# Antibody Fv design against a bacterial Ig-like domain

The target is a bacterial Ig-like domain-containing protein from Bacilli.

Target sequence: MTVKESSISTTGLTVIFENNSDEQGVYSEDFLLEEEVEGNWYEVPTIVDEYGFAEPGYELPPSKTEEFTVDWESLYGNLDSGNYRIIKSMANVREPGDYDDYYLAAQFTIE

Starting Fv, with heavy chain (HC) and light chain (LC) each numbered sequentially: VH: QVQLQQSGPELEKPGASVKISCKASGYTSIFDYMNWVKQSHGKSLEWIGLIDTNRGLTSYNQKFRGKATLTVDKSSSTAYMDLLSLTSEDSAVYFCARSQPIFGMFEYWGSGTPVTVSS VL: DIELTQSPAIMSASPGEKVTMTCSASSSVSYLHWYQQKSGTSPKRWIYDASTLASGVPGRFSGSGSGNSYSLTISSVEAEDDATYYCQQTSSSPYTFGSGTKVEIK

Computed backbone of the complex, before any changes:
Amino acid sequence: MTVKESSISTTGLTVIFENNSDEQGVYSEDFLLEEEVEGNWYEVPTIVDEYGFAEPGYELPPSKTEEFTVDWESLYGNLDSGNYRIIKSMANVREPGDYDDYYLAAQFTIE
Amino acid sequence: QVQLQQSGPELEKPGASVKISCKASGYTSIFDYMNWVKQSHGKSLEWIGLIDTNRGLTSYNQKFRGKATLTVDKSSSTAYMDLLSLTSEDSAVYFCARSQPIFGMFEYWGSGTPVTVSS
Amino acid sequence: DIELTQSPAIMSASPGEKVTMTCSASSSVSYLHWYQQKSGTSPKRWIYDASTLASGVPGRFSGSGSGNSYSLTISSVEAEDDATYYCQQTSSSPYTFGSGTKVEIK
């Protein structure tokens, strides 16, 4: 997963997923933001106490590249200048009864 | 191995409140949701809501707003549900169930906490 | 709210018989799951995303369907399959469950 540099704003960005495997990928709208402060990663605080992610599964077929646009304004507001990363969950579906989750991260900077 | 340990049976009076706990062990995850489910006498299951155990964000079934309050203590890996203003209709077994964001399936279930509201 | 209607409510079967139960949604859903619950216990993950068996589920179980019509089939029932099976949708809040199909093995 990488960040589309031209898409970076204080309220969102677009990520690029590339599936170089022979397994079906699936991801959701859910995401996390972390900020790097003095070499350590900290969760960006939310500005609300309640939030529901829409949880449709988006497919990432084998050998495909997909884009996904994230708008975090309602959850995190406008980000200050700093170094950040966005984290998303991905599932690989191998066989009936067999999948596992893993996390994808991509760094970006707000100037 | 993930395990969810719930607090024991509760017997309460109408109008009282009860706090049910659900302690998780076996792993931590960045994307982790604790769901709460009501089951009345072996009948259909009702989803009460969920809490993001990392960020503390909640989402409620509208039917249970004002009845249930979901909280989490990260330091003890324990989720809580408060049931307020109990009536006989609140008598049920209450489950916690852990889900992931991708499919939303409830992968791990607690043993259940019976709540009985006496008349 | 999406209503899930399960049929039949109760069925009996002898070991070796094929059993099929249905789950109908009041509107189309993207995610439908099945749970097994034995008397006096909590539900267990069984089938997710309509057709994918959870780890440890015997191969005699299968799930199928899409949109608003789903089914769970046991190709040759065994005594240990005596349980109630619930469908669940996680496509739309609030998440909802069917009323269950109780399978009694004779």
């Amino acid at each position: 997963m990488t960040v589309k540099e031209s898409s970076i704003s204080t309220t969102g960005l677009t990520v690029i997923f590339e599936n170089n495997s022979d397994e079906q990928g699936v991801y959701s709208e859910d995401f996390l933001l972390e900020e790097e402060v003095e070499g350590n990663w900290y969760e960006v605080p939310t500005i609300v106490d309640e939030y529901g992610f829409a949880e449709p599964g988006y497919e990432l077929p084998p050998s495909k590249t997909e884009e996904f646009t994230v708008d975090w304004e309602s959850l995190y507001g406008n980000l200050d200048s700093g170094n950040y990363r966005i984290i998303k969950s991905m599932a690989n579906v191998r066989e009936p009864g067999d999948y596992d989750d893993y996390y994808l991260a991509a760094q970006f900077t707000i100037e | 191995q993930v395990q969810l340990q719930q607090s024991g049976p509760e017997l309460e009076k109408p109008g009282a409140s009860v706090k049910i706990s659900c302690k998780a062990s076996g792993y931590t995850s960045i994307f982790d949701y604790m769901n709460w489910v009501k089951q009345s006498h072996g009948k259909s299951l009702e989803w009460i809501g969920l809490i993001d155990t990392n960020r503390g964000l909640t989402s409620y079934n509208q039917k249970f707003r004002g009845k249930a309050t979901l909280t989490v203590d990260k330091s003890s890996s324990t989720a809580y549900m408060d049931l307020l203003s109990l009536t006989s209709e609140d008598s049920a077994v209450y489950f916690c169930a852990r889900s992931q964001p991708i499919f939303g399936m409830f992968e791990y279930w607690g043993s259940g906490t019976p709540v009985t509201v006496s008349s | 709210d999406i209503e899930l209607t399960q049929s039949p409510a109760i069925m009996s079967a002898s070991p070796g018989e094929k059993v099929t139960m249905t789950c109908s949604a009041s509107s189309s859903v993207s995610y439908l799951h099945w749970y097994q619950q034995k008397s006096g216990t909590s539900p267990k993950r069984w089938i997710y995303d309509a057709s994918t068996l959870a780890s440890g589920v015997p191969g005699r179980f299968s799930g199928s369907g899409s949109g608003n019509s789903y089914s769970l089939t046991i190709s040759s029932v065994e005594a240990e399959d005596d349980a109630t099976y619930y469908c669940q949708q996680t496509s739309s809040s609030p998440y909802t469950f069917g009323s269950g199909t109780k399978v009694e093995i004779k």

All structures and binding outcomes here are computer predictions, not measurements.

## 1. LC S55->R

LC S55, in CDR-L2, only grazes target G97. Versus the starting design, S55->R is predicted to bind far worse. The model cannot place the variant reliably. A long, charged side chain may not fit beside this target loop, but the cause is unresolved.

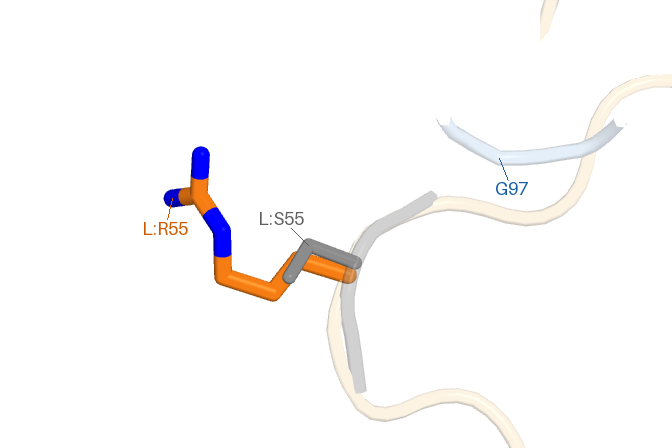
LC S55->R near target G97, with the variant laid onto the earlier pose (old side chain gray, new orange, target blue). Dashes in these pictures mark polar contacts in a single prediction; only those that persist from model to model count as bonds in the text.

## 2. HC L57->T

HC L57, in CDR-H2, rests against target T46, V48, D49, Y51 and L75. Predicted binding after L57->T is much weaker, and no dependable pose emerges. Threonine's hydroxyl probably suits this partly nonpolar patch poorly. The starting design remains the current lead.

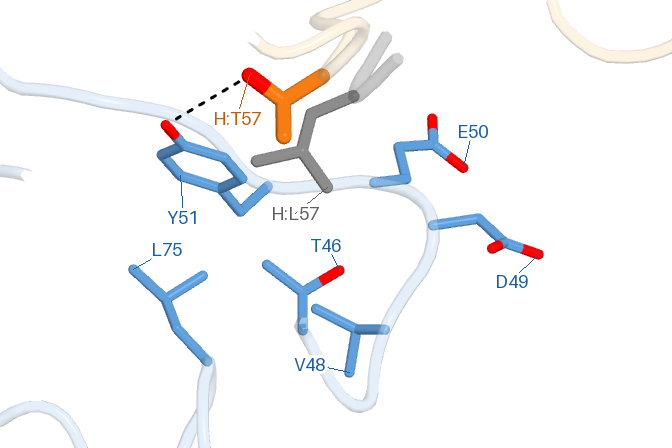
HC L57->T with target T46, V48, D49, E50, Y51 and L75.

## 3. LC Y31->F

LC Y31, in CDR-L1, lies against target P56 and G57 and hydrogen bonds to the G57 backbone. The Y31->F variant is expected to bind about as strongly as the current lead. Phenylalanine keeps the packing without the hydrogen bond, suggesting that the hydroxyl is dispensable. The edit is not carried forward.

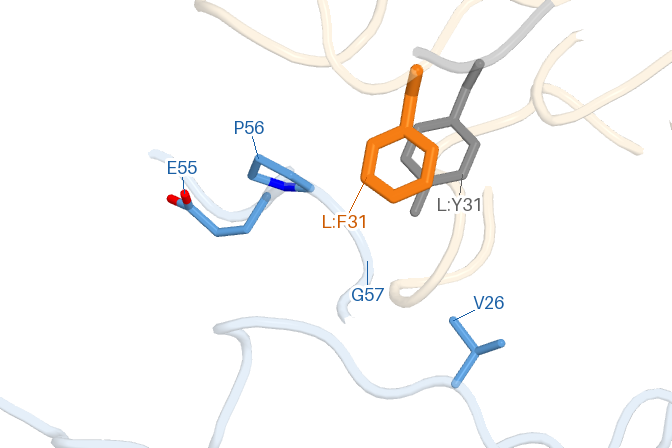
LC Y31->F with target V26, E55, P56 and G57.

## 4. HC I30->Q

HC I30, in CDR-H1, packs against target Y103. Here I30->Q lowers predicted binding, and the pose becomes uncertain. Glutamine may give up nonpolar contact with the ring without offering enough in return. Isoleucine stays.

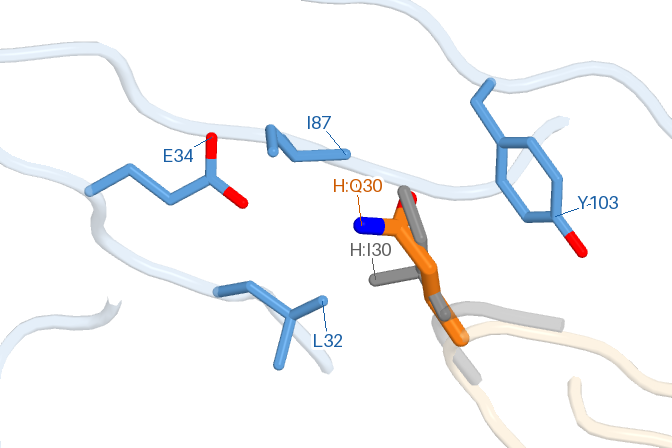
HC I30->Q with target L32, E34, I87 and Y103.

## 5. HC I102->W

The next edit is HC I102->W in CDR-H3, where isoleucine touches target V26, Y27, S89 and A91. This binder is predicted to bind more strongly than the current lead, and replaces it. Tryptophan keeps target V26 and A91 and trades Y27 and S89 for S28 and Y99. Its broad indole ring probably covers these small side chains better while reaching the aromatic Y99.

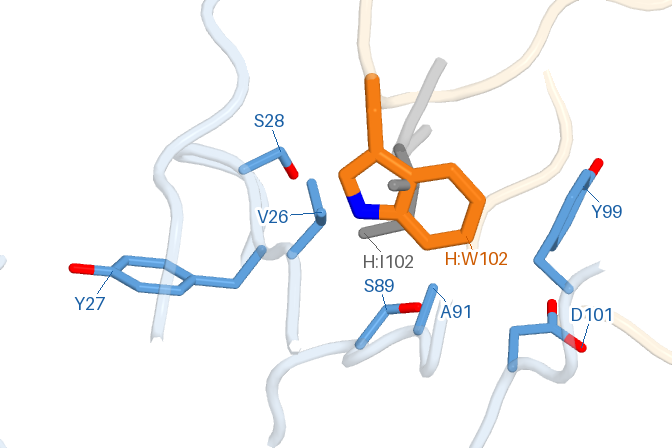
HC I102->W with target V26, Y27, S28, S89, A91, Y99 and D101.

## 6. HC Y33->R

HC Y33, in CDR-H1, hydrogen bonds to target D30 and packs against D30 and F53. Versus the current lead, Y33->R is predicted to bind better, and it is carried forward. Arginine forms salt bridges with target D30 and E55, still leans on F53, and hydrogen bonds to the A54 backbone. The likely advantage is a positive charge that serves two carboxylates without sacrificing the aromatic contact.

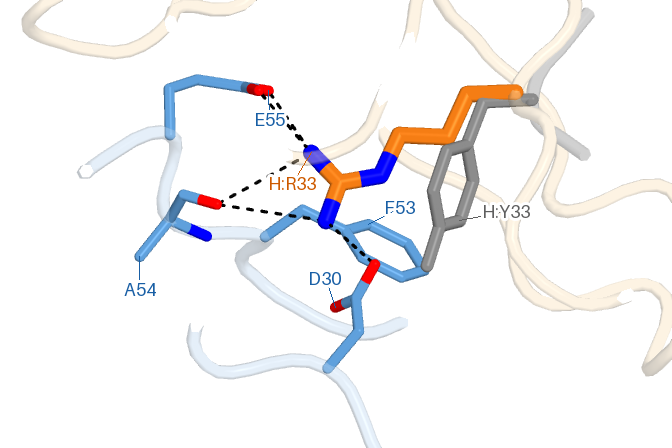
HC Y33->R with target D30, F53, A54 and E55.

## 7. HC F31->K and E107->R

HC F31, in CDR-H1, nestles among target D30, F31, L32, K88 and S89, while HC E107, in CDR-H3, hydrogen bonds to target Y99. Computed binding after F31->K and E107->R is far weaker, so both are dropped.

The Fv docks differently, with HC K31 against target E55 and HC R107 salt-bridged to target E43. Losing a well-packed ring could unseat the original pose, but the two edits cannot be separated.

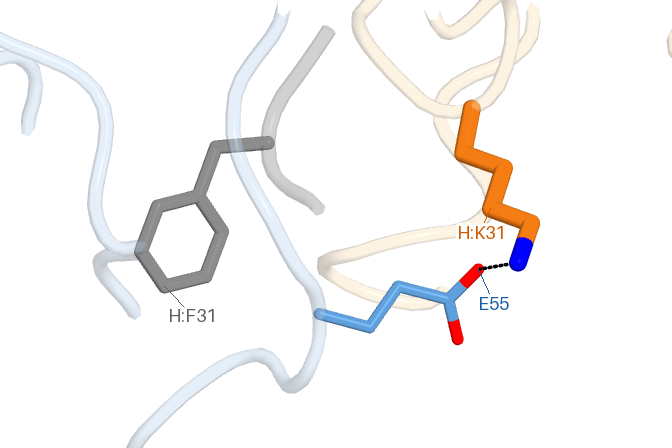
HC F31->K near target E55, with the old binder laid onto the new pose.

## 8. HC R55->V

HC R55, in CDR-H2, hydrogen bonds to target Y76 and the backbone of target F31. The R55->V variant is expected to bind less strongly. Valine merely brushes target E43. It has neither arginine's reach nor its hydrogen-bond donors, which probably explains the loss. Arginine stays.

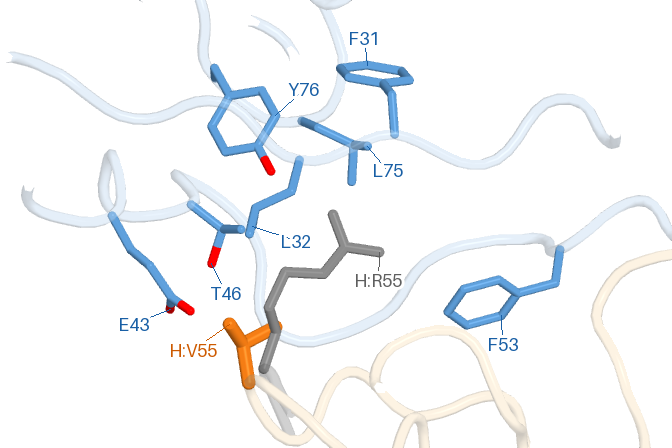
HC R55->V with target F31, L32, E43, T46, F53, L75 and Y76.

## 9. HC I30->K

In the current lead, HC I30 packs against target L32 and Y103, and its backbone hydrogen bonds to Y103. Here I30->K raises predicted binding and is adopted.

Lysine retains those contacts and adds salt bridges to target E34 and E43. Its hydrocarbon stem seems to stand in for isoleucine while its tip reaches the acids. Neutral glutamine, tried on the starting design in step 4, could not offer that charge pairing.

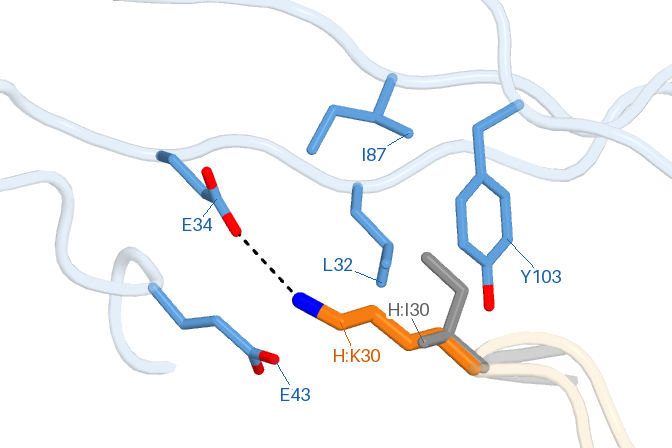
HC I30->K with target L32, E34, E43, I87 and Y103.

## 10. HC N54->G and W102->I

This step pairs HC N54->G with W102->I. The CDR-H2 asparagine hydrogen bonds to target E43, and the tryptophan covers target V26, S28, A91 and D101. This binder is predicted to bind far more weakly than the current lead, which stands.

Glycine loses the hydrogen bond, and isoleucine settles against target V26, S89, M90 and A91. Step 5 suggests that removing tryptophan accounts for some of the drop, but glycine's share is unknown.

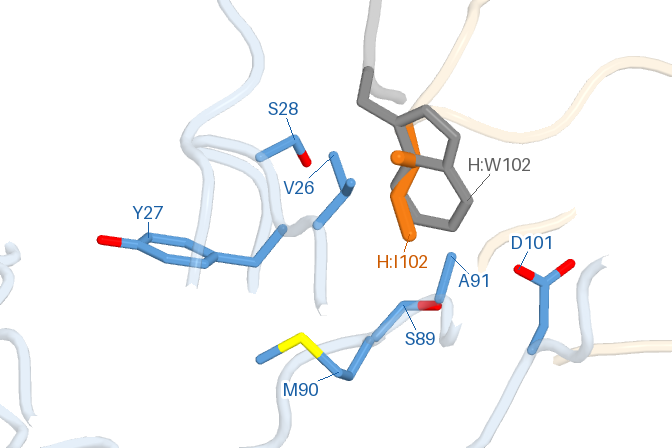
HC W102->I with target V26, Y27, S28, S89, M90, A91 and D101.

## 11. HC F103->L

HC F103, in CDR-H3, packs against target V26 and G57 and makes a backbone-to-backbone hydrogen bond with target E55. Versus the current lead, F103->L is predicted to bind about equally well, and it is not adopted.

Leucine makes no consistent target contact, so the contacts do not readily explain the tie. New packing of HC P101 on target D30 and HC W102 on target Y27 may compensate.

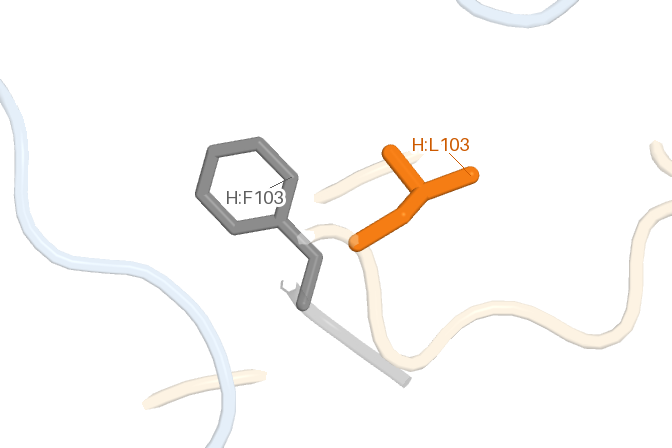
HC F103->L with the old binder laid onto the new pose and no target residue close enough to draw.

## 12. HC P101->K and LC Y31->E

HC P101, in CDR-H3, touches target S28. LC Y31 packs against target P56 and hydrogen bonds to the G57 backbone. Predicted binding after P101->K and Y31->E is much weaker, and the model finds no convincing pose.

Removing proline may loosen CDR-H3, while glutamate replaces a ring with a negative charge near an acidic surface. Either could be responsible, and neither is kept.

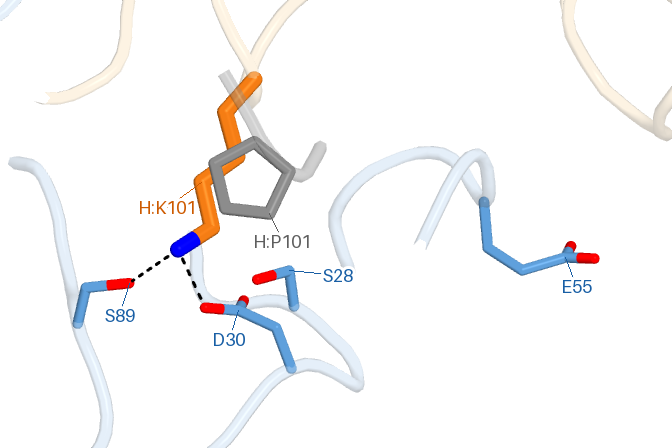
HC P101->K with target S28, D30, E55 and S89.

## 13. HC K30->I and R33->M

HC K30 forms salt bridges with target E34 and E43 and contacts L32 and Y103. HC R33 pairs with target D30 and E55 and leans on F53. The variant with K30->I and R33->M is expected to bind less strongly, so the current lead holds.

Both replacements preserve the packing but lose the salt bridges. Together with steps 6 and 9, this suggests that charge matters here, although this step cannot divide the loss between the positions.

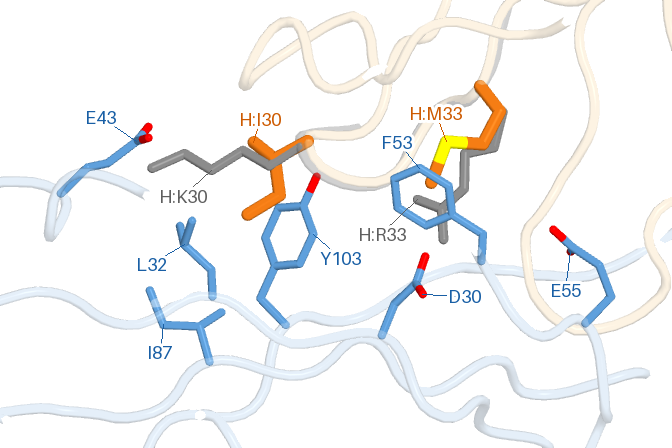
HC K30->I and R33->M with target D30, L32, E43, F53, E55, I87 and Y103.

## 14. HC L57->K

HC L57 now lies against target T46, V48, D49, Y51 and F53. Here L57->K sharply lowers predicted binding and is discarded.

Lysine hydrogen bonds to target T46 and the V48 backbone, but packs only against T46 and Y51 and forms no salt bridge. Neighboring HC T58 also loses its backbone hydrogen bond with target D49. As with threonine, a polar group appears to suit this patch poorly, despite the nearby acids.

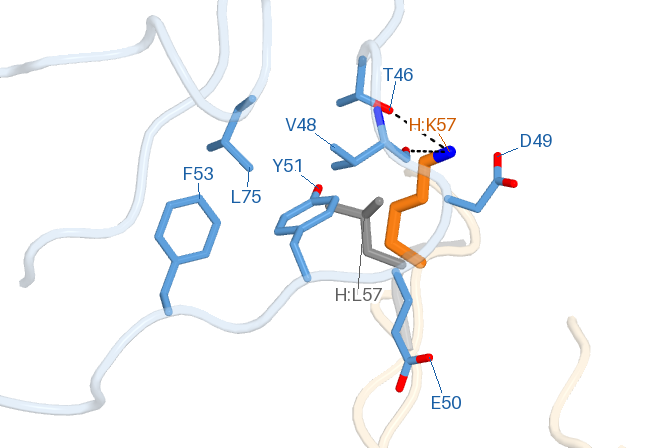
HC L57->K with target T46, V48, D49, E50, Y51, F53 and L75.

## 15. HC F103->Y and M105->F

This step combines HC F103->Y and M105->F in CDR-H3. F103 touches target V26 and G57 and shares a backbone hydrogen bond with E55, while M105 has no lasting target contact. This binder is predicted to bind more strongly than the current lead, and both edits are carried forward.

Tyrosine repeats phenylalanine's contacts, and HC F105 makes no consistent ones. HC P101 trades packing on target S28 for a backbone hydrogen bond to it. A subtle reshaping of the loop is plausible, but neither edit can be credited alone.

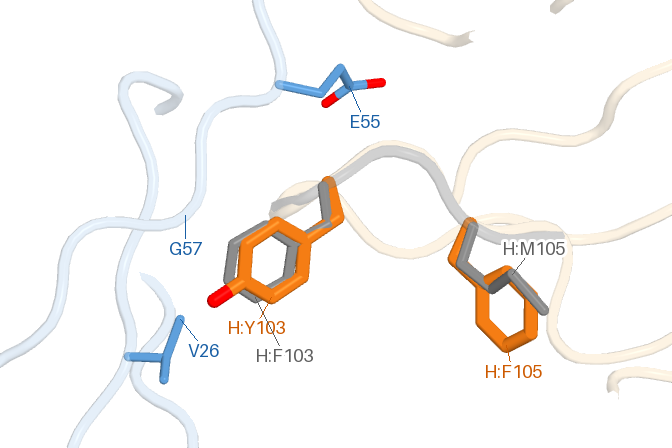
HC F103->Y and M105->F with target V26, E55 and G57.

## 16. HC N54->V and W102->I

HC N54 hydrogen bonds to target E43, and HC W102 spans target V26, A91, Y99 and D101. Versus the current lead, N54->V with W102->I is predicted to bind far worse, and both are dropped.

Valine only skims target L32 and E43. Isoleucine contacts target V26, Y27 and S28, leaving the rest of tryptophan's footprint. As in step 10, lost ring coverage and a lost hydrogen bond may both contribute.

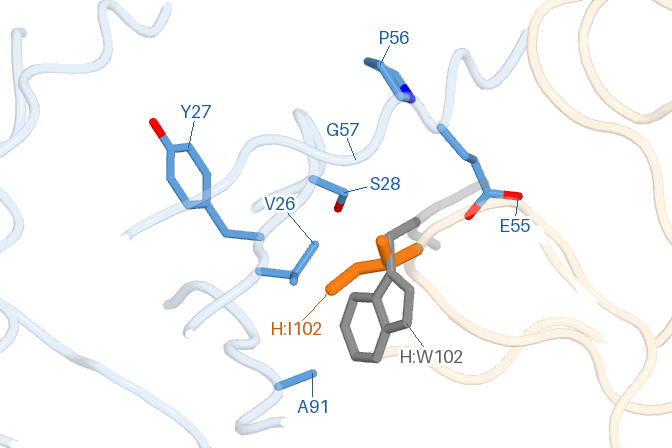
HC W102->I with target V26, Y27, S28, E55, P56, G57 and A91.

## 17. HC Y103->V

HC Y103 rests on target V26 and G57, with its backbone hydrogen bonded to that of E55. Computed binding after Y103->V is weaker, so tyrosine stays.

Valine keeps only the backbone bond. Lost packing may contribute, but leucine also lost it in step 11 and tied with the earlier lead. Valine's branching next to the backbone, or the presence of HC F105, could account for the difference.

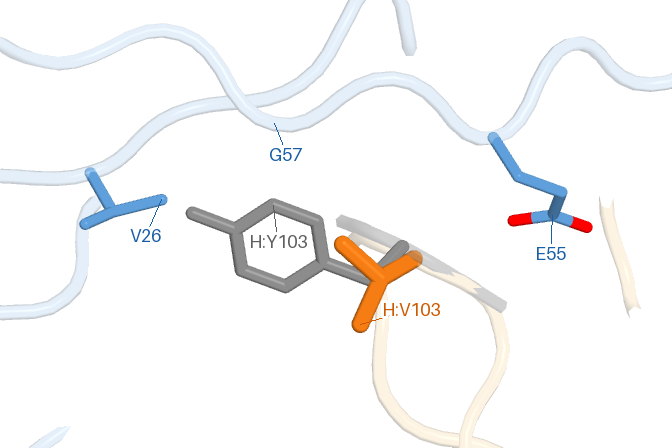
HC Y103->V with target V26, E55 and G57.

## 18. HC L57->V

HC L57 packs against target T46, V48, D49, Y51 and F53. The L57->V variant is expected to bind about as strongly, and the current lead is retained.

Valine exchanges target V48 for E50 and keeps the other contacts. It is nearly the same shape as threonine, which fared much worse on the starting design, so nonpolar character probably matters more here than exact size.

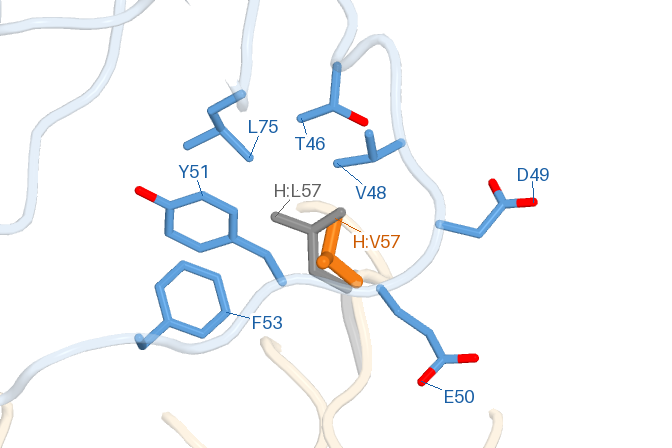
HC L57->V with target T46, V48, D49, E50, Y51, F53 and L75.

## Best design and what the target favors

The best design comes from step 15 and carries HC I30->K, Y33->R, I102->W, F103->Y and M105->F, with LC unchanged. Its interface is modelled with confidence, and it is predicted to bind far better than the starting design.

Final sequence: VH: QVQLQQSGPELEKPGASVKISCKASGYTSKFDRMNWVKQSHGKSLEWIGLIDTNRGLTSYNQKFRGKATLTVDKSSSTAYMDLLSLTSEDSAVYFCARSQPWYGFFEYWGSGTPVTVSS VL: DIELTQSPAIMSASPGEKVTMTCSASSSVSYLHWYQQKSGTSPKRWIYDASTLASGVPGRFSGSGSGNSYSLTISSVEAEDDATYYCQQTSSSPYTFGSGTKVEIK

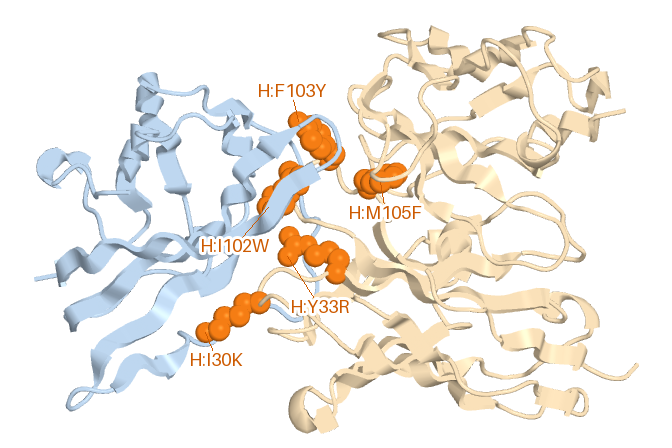
The whole final complex, with the target pale blue, the binder pale orange and side chains that differ from the start as orange spheres.

The predictions favor long, positive side chains where they can reach target acids while still packing. HC K30 pairs with target E34, and in some models E43, while HC R33 pairs with target D30 and E55. HC R55 is worth keeping for its bonds to target D30, Y76 and the F31 backbone.

They also favor tryptophan at HC 102, over target V26, A91 and Y99, and a nonpolar leucine or valine at HC 57, beside the backbone bonds from HC T58 to target D49 and Y51. HC Y103 and F105 are supported as a pair, and LC 31 accepts either tyrosine or phenylalanine. HC F31, N54, P101 and E107 are sensible to retain, although each was changed only alongside another edit.

The predictions argue against threonine or lysine at HC 57, glutamine at HC 30, valine at HC 55 or 103, and arginine at LC 55. Although this target is acidic, added positive charge is favored only where it finds a carboxylate and preserves the surrounding packing.